Engineer: The target is a SpoIIAA-like protein from Sphingomonas, possibly a single domain of it. The site spans helices and neighbouring loops.

Target sequence: MHSITTDLGSGIIEVEASGFWTLAHVEDFLRDLEREARSVLATGKRHMLLCNFTRAAIQPQEVIAMLQRMALTMPLRSRKVALYTNGKLARLQVKRIASVRDDMAVFDDRASALAWMLTDMQQRAAP

Starting minibinder: MEDLFRAFGRNFLENRPLEKSERGVRNAEKDAIDEWIEYVRSYGGDSERMKKLLKLLEERKKEFQ

Here is the predicted structure of the unmutated complex.
């Protein structure tokens, strides 16, 4: 299961992932995420992703591989991706996703993830 | 996966009223303009509507130079 909340003012798209995902679920997620990314672009901003994996199960390898491909090939590429989770096994899996881009980072909580994201946003807010 | 993204992009670009796109372009940040141009070139096709949109984006881009 997933939920997506978009703050058009900041351009931050918050994602909560929960449970066990299938490849079909990843496709539904991509559809929803692309829709939100288009809404942010329409306001004149490049979006950023804040991804909560604290409620997600350990995913099958095929799901992780598809999420890696998504991070590399999504047409509306986020400016930064911050992912946070709990637990050592979950962290290892999420780090594999993050390893495909230099603008992806993994954290232990929402506050750390958000602080990292906002540093870049403050630097880019002026022309 | 690429075919899915192409359908999403074409549908978004073709179905959005141009006047709403003009407002978004006028307000856009520099890196959003670059991304928008790339998105239109990759997924927008060659309709007159898309040519007009691309022209607006390129004109906005010049304002940052």
């Amino acid at each position: 299961m997933h939920s997506i909340t978009t703050d058009l003012g900041s351009g931050i798209i918050e994602v909560e992932a929960s449970g066990f995902w299938t490849l079909a679920h990843v496709e539904d997620f991509l559809r929803d995420l692309e829709r939100e990314a288009r809404s942010v672009l329409a306001t004149g901003k490049r979006h950023m992703l804040l991804c909560n994996f604290t409620r997600a199960a350990i995913q099958p390898q095929e799901v992780i591989a598809m999420l890696q491909r998504m991070a590399l090939t999504m047409p509306l590429r986020s400016r930064k991706v911050a992912l946070y989770t709990n637990g050592k096994l979950a962290r290892l899996q999420v780090k594999r996703i993050a390893s495909v881009r230099d603008d992806m980072a993994v954290f232990d909580d929402r506050a750390s993830a958000l602080a990292w994201m906002l540093t870049d946003m403050q630097q880019r807010a002026a022309p | 996966m690429e075919d899915l993204f192409r359908a999403f992009g074409r549908n978004f670009l073709e179905n959005r009223p141009l006047e709403k796109s003009e407002r978004g372009v006028r307000n856009a940040e520099k890196d959003a303009i670059d991304e928008w141009i790339e998105y239109v070139r990759s997924y927008g096709g060659d309709s007159e509507r898309m040519k007009k949109l691309l022209k607006l984006l390129e004109e906005r881009k010049k304002e940052f130079q």

Analyst: Every structure and change in binding here is computed, not measured. Each variant is compared with the template, the best design so far.

Engineer: The start has no reliable pose, so the contacts of binder Ala32, in helix 3, are unknown. Does the A32L variant hold the target more tightly?

Analyst: Seemingly not; its predicted grip loosens. The pose stays uncertain, so contacts cannot explain why.

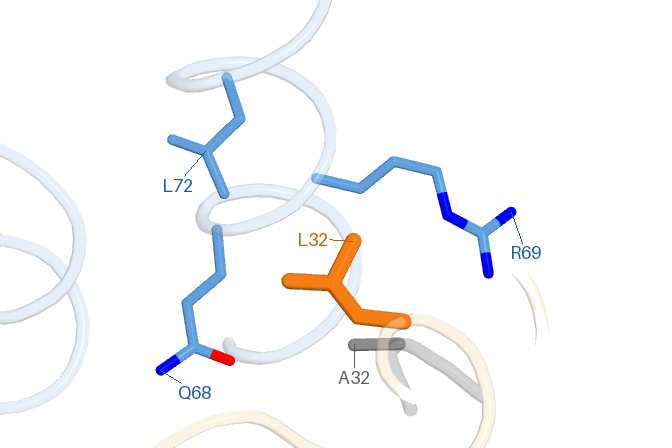
A32L near target Gln68, Arg69 and Leu72, with the old binder overlaid on the new pose (old side chain gray, new orange, target blue). Dashes in these pictures mark polar contacts in a single prediction; the text goes by what most predictions agree on, which may be fewer bonds.

Engineer: Binder Trp36, also in helix 3, has no known partner either. Is binding diminished in W36L?

Analyst: Yes, predicted binding is diminished. Again there is no dependable pose to interpret.

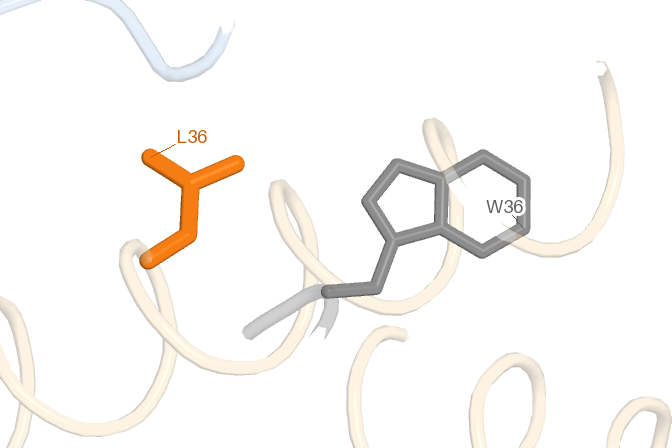
W36L, with the old binder overlaid on the new pose and no target residue nearby.

Engineer: What verdict would you give S21F, at an equally unplaced serine in binder helix 2?

Analyst: Favourable; predicted binding goes up, and this becomes the template. A credible pose emerges, yet binder Phe21 makes no consistent target contact, so the benefit may be indirect.

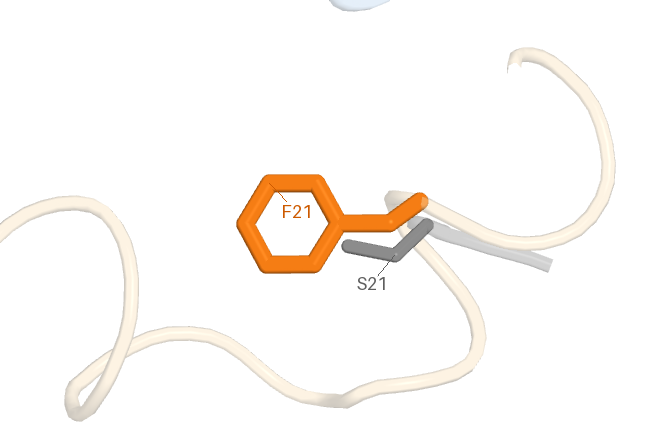
S21F, with no target residue close enough to show.

Engineer: Binder Gly24 in helix 2 grazes target Ala42, Thr43 and Gly44. Binder Glu35 in helix 3 forms a salt bridge with target Arg46 and hydrogen-bonds to the Arg77 backbone. Does G24L/E35D leave the target bound more firmly?

Analyst: No, far less firmly in the prediction, with no settled pose. Leucine may crowd the target, or the shorter aspartate may fall short of its partners.

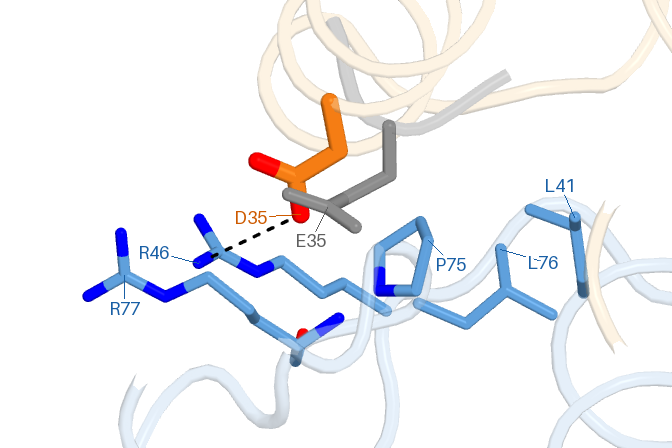
E35D beside target Leu41, Arg46, Pro75, Leu76 and Arg77.

Engineer: Binder Glu63 in helix 4 has no lasting target contact. What's the likely effect of E63K?

Analyst: Likely no real change in predicted binding, so the template stays. The lysine finds no partner either, which may explain the tolerance, although binder Asp31 loses its salt bridge to target Arg124.

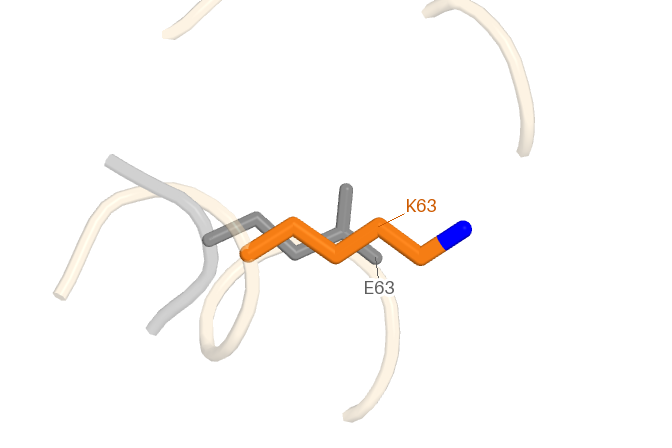
E63K, with no target residue in range.

Engineer: Binder Phe5 in helix 1 rests against target Leu30, Glu34, Met70 and Pro75. Binder loop residue Glu29 lies against target Lys45 and shares a backbone hydrogen bond with Gly44. Is F5I/E29W likely to strengthen binding?

Analyst: No, it is predicted to weaken it greatly, leaving the pose unresolved. Isoleucine may cover the largely nonpolar patch poorly, or tryptophan may disturb the loop.

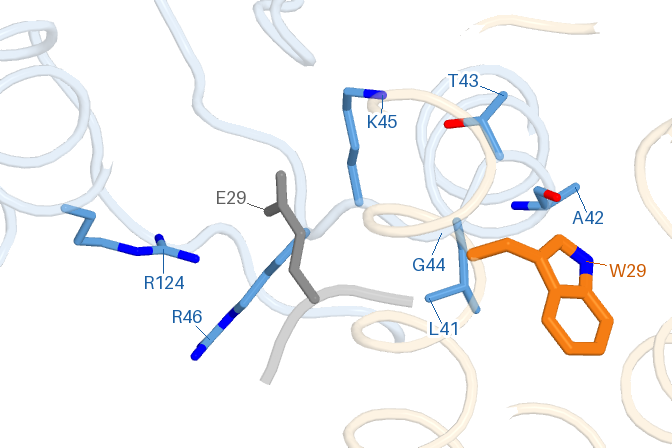
E29W overlaid on the earlier pose, near target Gly44, Lys45 and Arg46.

Engineer: E29Q/Y43I changes that same glutamate and binder Tyr43, which leans from helix 3 onto target Pro75. Does it hold on more tightly?

Analyst: Seemingly not; the modelled grip loosens sharply, and no clear pose remains. Glutamine removes a negative charge beside target Lys45, while isoleucine removes a ring suited to packing against proline. Either could matter.

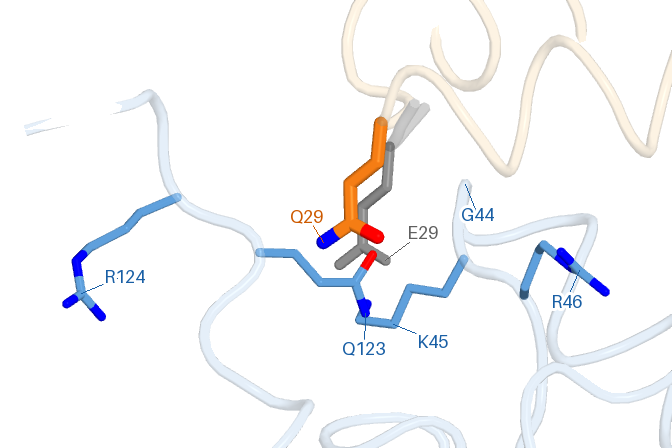
E29Q near target Gly44, Lys45, Arg46 and Arg124.

Engineer: Binder loop residue Ala28 touches target Gly44, while binder Trp36 sits against target Leu41 and hydrogen-bonds to its backbone. Is binding diminished in A28S/W36I?

Analyst: Yes, greatly diminished in the prediction, with no trustworthy pose. Isoleucine lacks tryptophan's broad face and side-chain hydrogen-bond donor, though the polar serine may share the blame.

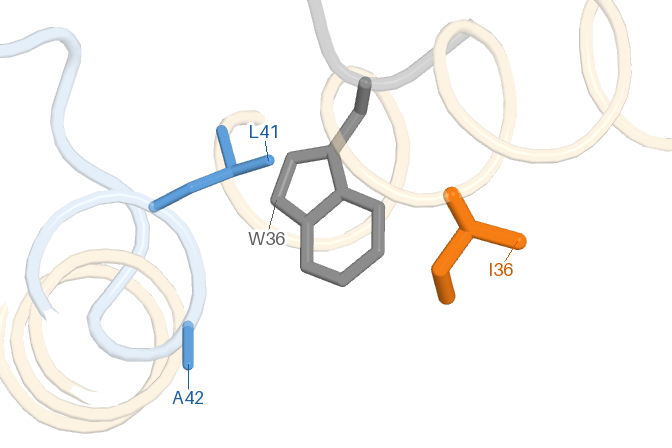
W36I overlaid on the earlier pose, beside target Leu41 and Ala42.

Engineer: Neither binder Glu38, in helix 3, nor Glu63 contacts the target consistently. What is your verdict on E38Y/E63K?

Analyst: Very favourable; predicted binding rises greatly, and both mutations enter the template. Binder Tyr38 brushes target Pro75. Binder Phe5 adds target Met74, binder Glu29 gains a salt bridge with target Lys45, and binder Glu35 trades packing against target Arg46 for Leu41. Since E63K alone is neutral, E38Y probably drives the gain, perhaps by settling the wider interface.

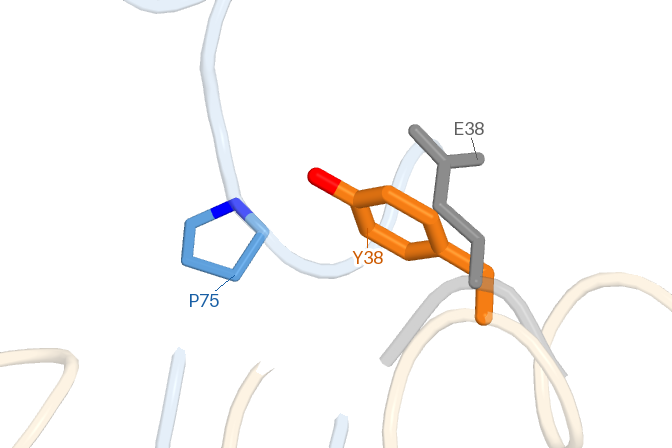
E38Y beside target Pro75.

Engineer: Binder Phe8 in helix 1 lies against target Arg31, and binder Trp36 still engages target Leu41. Does F8L/W36Y leave the target bound more firmly?

Analyst: Yes, more firmly by prediction, making it the template. Binder Leu8 only skims target Arg31 and Arg38, and binder Tyr36 keeps the Leu41 packing without the hydrogen bond. Binder Asp31 and Glu35 lose packing against target Arg46 and Leu41, respectively. These contacts don't explain the gain, and neither mutation can be credited alone.

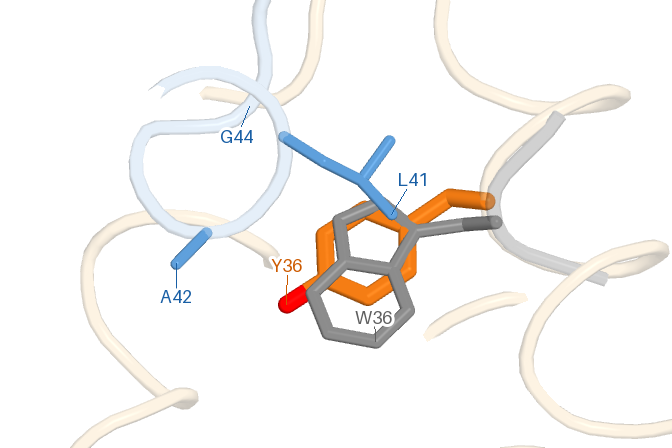
W36Y beside target Leu41, Ala42 and Gly44.

Engineer: Binder Phe5 now nestles among target Leu30, Glu34, Met70, Met74 and Pro75. What's the likely effect of F5W?

Analyst: Likely a loss in computed binding. Tryptophan picks up target Arg31 but gives up Met70, suggesting that the larger ring fits this patch less well.

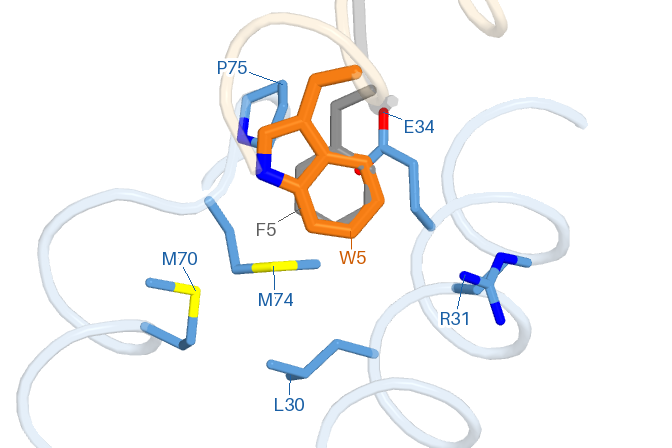
F5W among target Leu30, Arg31, Glu34, Met70, Met74 and Pro75.

Engineer: F5W/E29D changes that phenylalanine together with binder Glu29, the partner of target Gly44 and Lys45. Is it likely to strengthen binding?

Analyst: No, it is expected to weaken it severely. Binder Trp5 misses both target methionines, and binder Asp29 keeps the backbone bond but loses the salt bridge. Aspartate has the same charge but is one carbon shorter, so reach may matter.

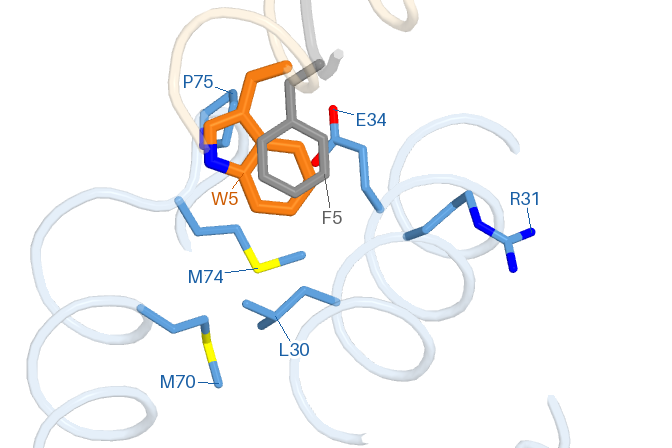
F5W in the double variant, with target Leu30, Glu34, Met70, Met74 and Pro75.

Engineer: Binder Gly24 lightly meets target Ala42 through Gly44, and binder Ala28 just reaches that same Gly44. Does G24E/A28F hold on more tightly?

Analyst: Seemingly not; its computed grip loosens. Binder Glu24 has no stable partner, while Phe28 presses on target Thr43 and Gly44. Binder Met1, Phe12 and Asp31 gain packing against target Arg31, Ala42 and Arg46, respectively, but binder Ala32 leaves Arg46. The added bulk may shift the binder into a poorer fit despite the new contacts.

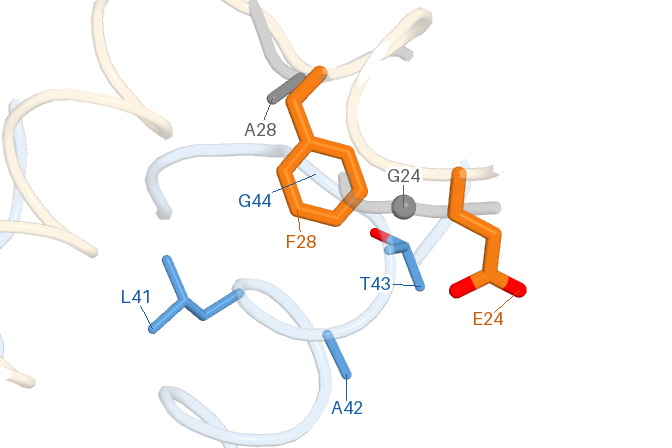
G24E/A28F beside target Leu41, Ala42, Thr43 and Gly44.

Engineer: Binder Glu29 bonds to the target's Gly44 backbone and pairs with Lys45. Is binding diminished by E29D alone?

Analyst: Yes, predicted binding falls steeply. Aspartate loses both interactions and merely grazes target Gly44, Arg79 and Arg124. Binder Asp31 replaces Ala32 against target Arg46, and at target Leu41, binder Tyr36 gains a backbone hydrogen bond while Tyr39 loses its packing. Charge alone appears insufficient without glutamate's length.

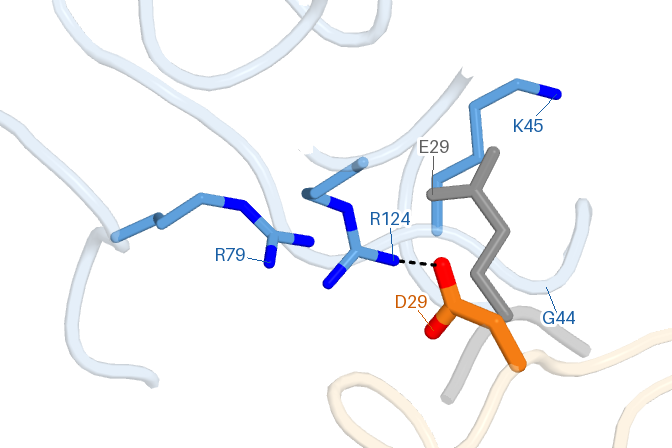
E29D near target Gly44, Lys45, Arg79 and Arg124.

Engineer: L8D/E29Y replaces that glutamate and binder Leu8, which skims target Arg31 and Arg38. Is the target bound more firmly?

Analyst: No, much less firmly as modelled, and the placement becomes uncertain. Tyrosine cannot supply the salt bridge, which may outweigh any attraction between aspartate and the arginines.

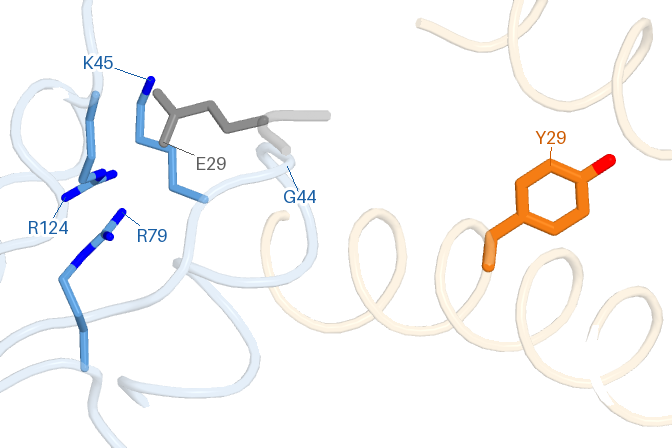
E29Y overlaid on the earlier pose, near target Gly44, Lys45, Arg79 and Arg124.

Engineer: With binder Glu29 paired to target Lys45 and binder Tyr36 against target Leu41, what's the likely effect of E29Y/Y36I?

Analyst: Likely a large loss in predicted binding, without a convincing pose. Removing both the charge and the ring against Leu41 may undo neighbouring anchors, though their shares are unknown.

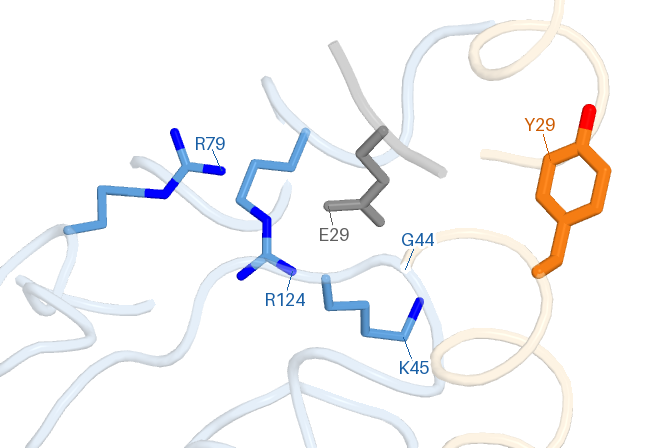
E29Y from E29Y/Y36I, overlaid on the earlier pose by target Gly44 and Lys45.

Engineer: In helix 1, binder Leu4 rests on target Arg31, and binder Phe5 covers the patch around target Leu30 and Met70. Is L4R/F5E likely to strengthen binding?

Analyst: No, predicted binding is far weaker, and the pose is undefined. Arginine may repel target Arg31, while glutamate would put a charge on a mostly nonpolar surface beside target Glu34.

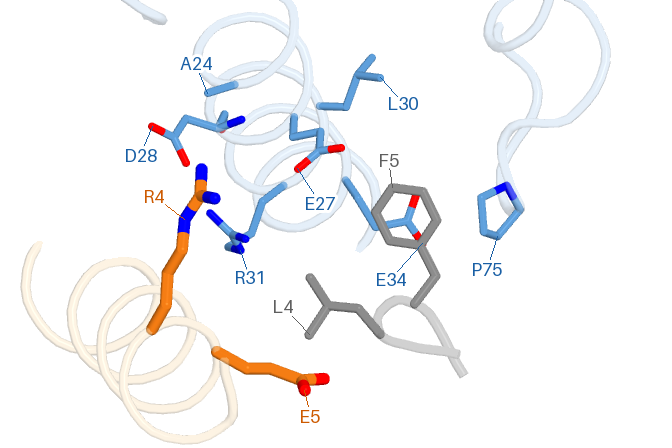
L4R/F5E overlaid on the earlier pose, near target Glu27, Leu30, Arg31, Glu34 and Pro75.

Engineer: Binder Ala28 sits at the edge of target Gly44, and binder Tyr36 covers target Leu41. Does A28L/Y36I hold on more tightly?

Analyst: Seemingly not; its predicted grip is far looser, with no reliable placement. Leucine may crowd the target loop, or branched isoleucine may substitute poorly for a flat ring.

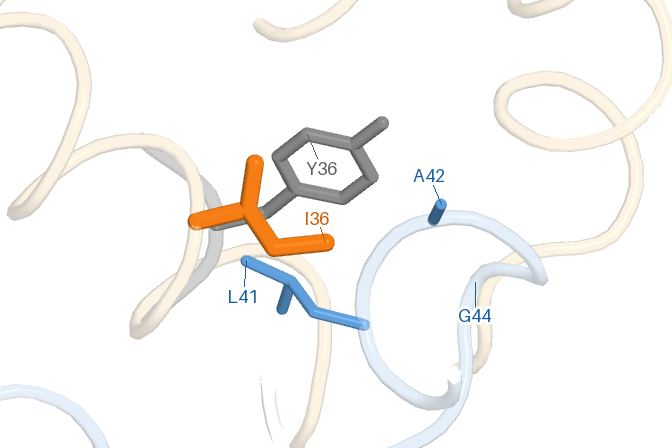
Y36I overlaid on the earlier pose, beside target Leu41, Ala42 and Gly44.

Engineer: Binder Phe21 now brushes target Ala42. Binder Glu35 lies along target Leu76 and Arg77, hydrogen-bonding to the latter's backbone. Is binding diminished in F21G/E35D?

Analyst: Yes, heavily diminished in the prediction, and the pose is unclear. Glycine may destabilise helix 2, and aspartate may not reach that backbone. Neither variant containing E35D isolates its effect.

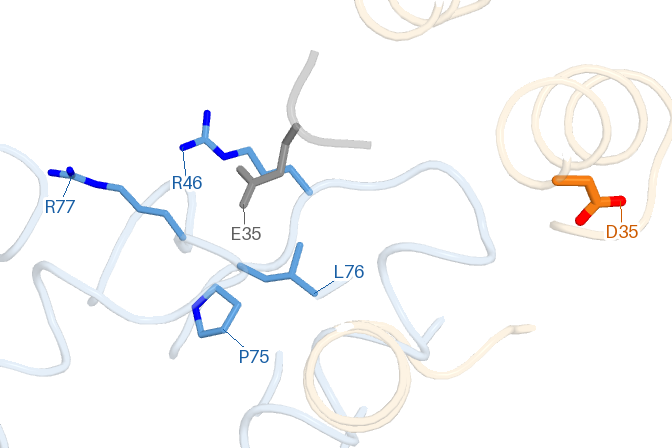
E35D overlaid on the earlier pose, near target Arg46, Pro75, Leu76 and Arg77.

Engineer: Which design ranks best overall?

Analyst: The one carrying F8L/S21F/W36Y/E38Y/E63K. It has a confidently modelled interface and is predicted to bind far better than the start.

Final sequence: MEDLFRALGRNFLENRPLEKFERGVRNAEKDAIDEYIYYVRSYGGDSERMKKLLKLLEERKKKFQ

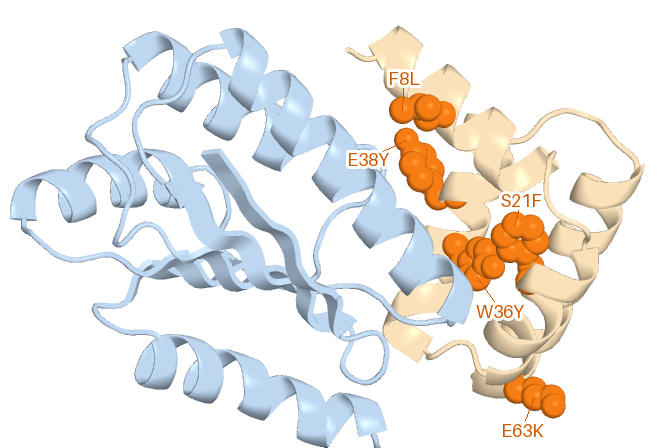
The final complex, with the target pale blue, the binder pale orange and side chains that differ from the start as orange spheres.

Engineer: What does this target want from a binder?

Analyst: The predictions favour nonpolar packing alongside well-placed acids. Binder Phe5 fits the patch formed by target Leu30, Met70, Met74 and Pro75, flanked by binder Met1, Leu4 and Phe12. In helix 3, an aromatic ring at position 36 covers target Leu41, and binder Tyr43 meets target Pro75. Binder Tyr39 touches both and hydrogen-bonds to target Glu34.

Among the binder's acids, Glu29 reaches target Lys45 while its backbone bonds to Gly44, Glu35 meets the target's Arg77 backbone, and Asp31 pairs with target Arg79 and Arg124. Binder Phe21 and probably Tyr38 are favoured despite little direct contact.

The predictions argue most directly against shortening binder Glu29 or enlarging Phe5. Leucine at 32 or 36 also fares worse in the starting design. With less certainty, because the mutations come in pairs, they disfavour bulk at binder positions 24 and 28, charge at 4 and 5, aspartate at 35, and isoleucine in place of the interface rings.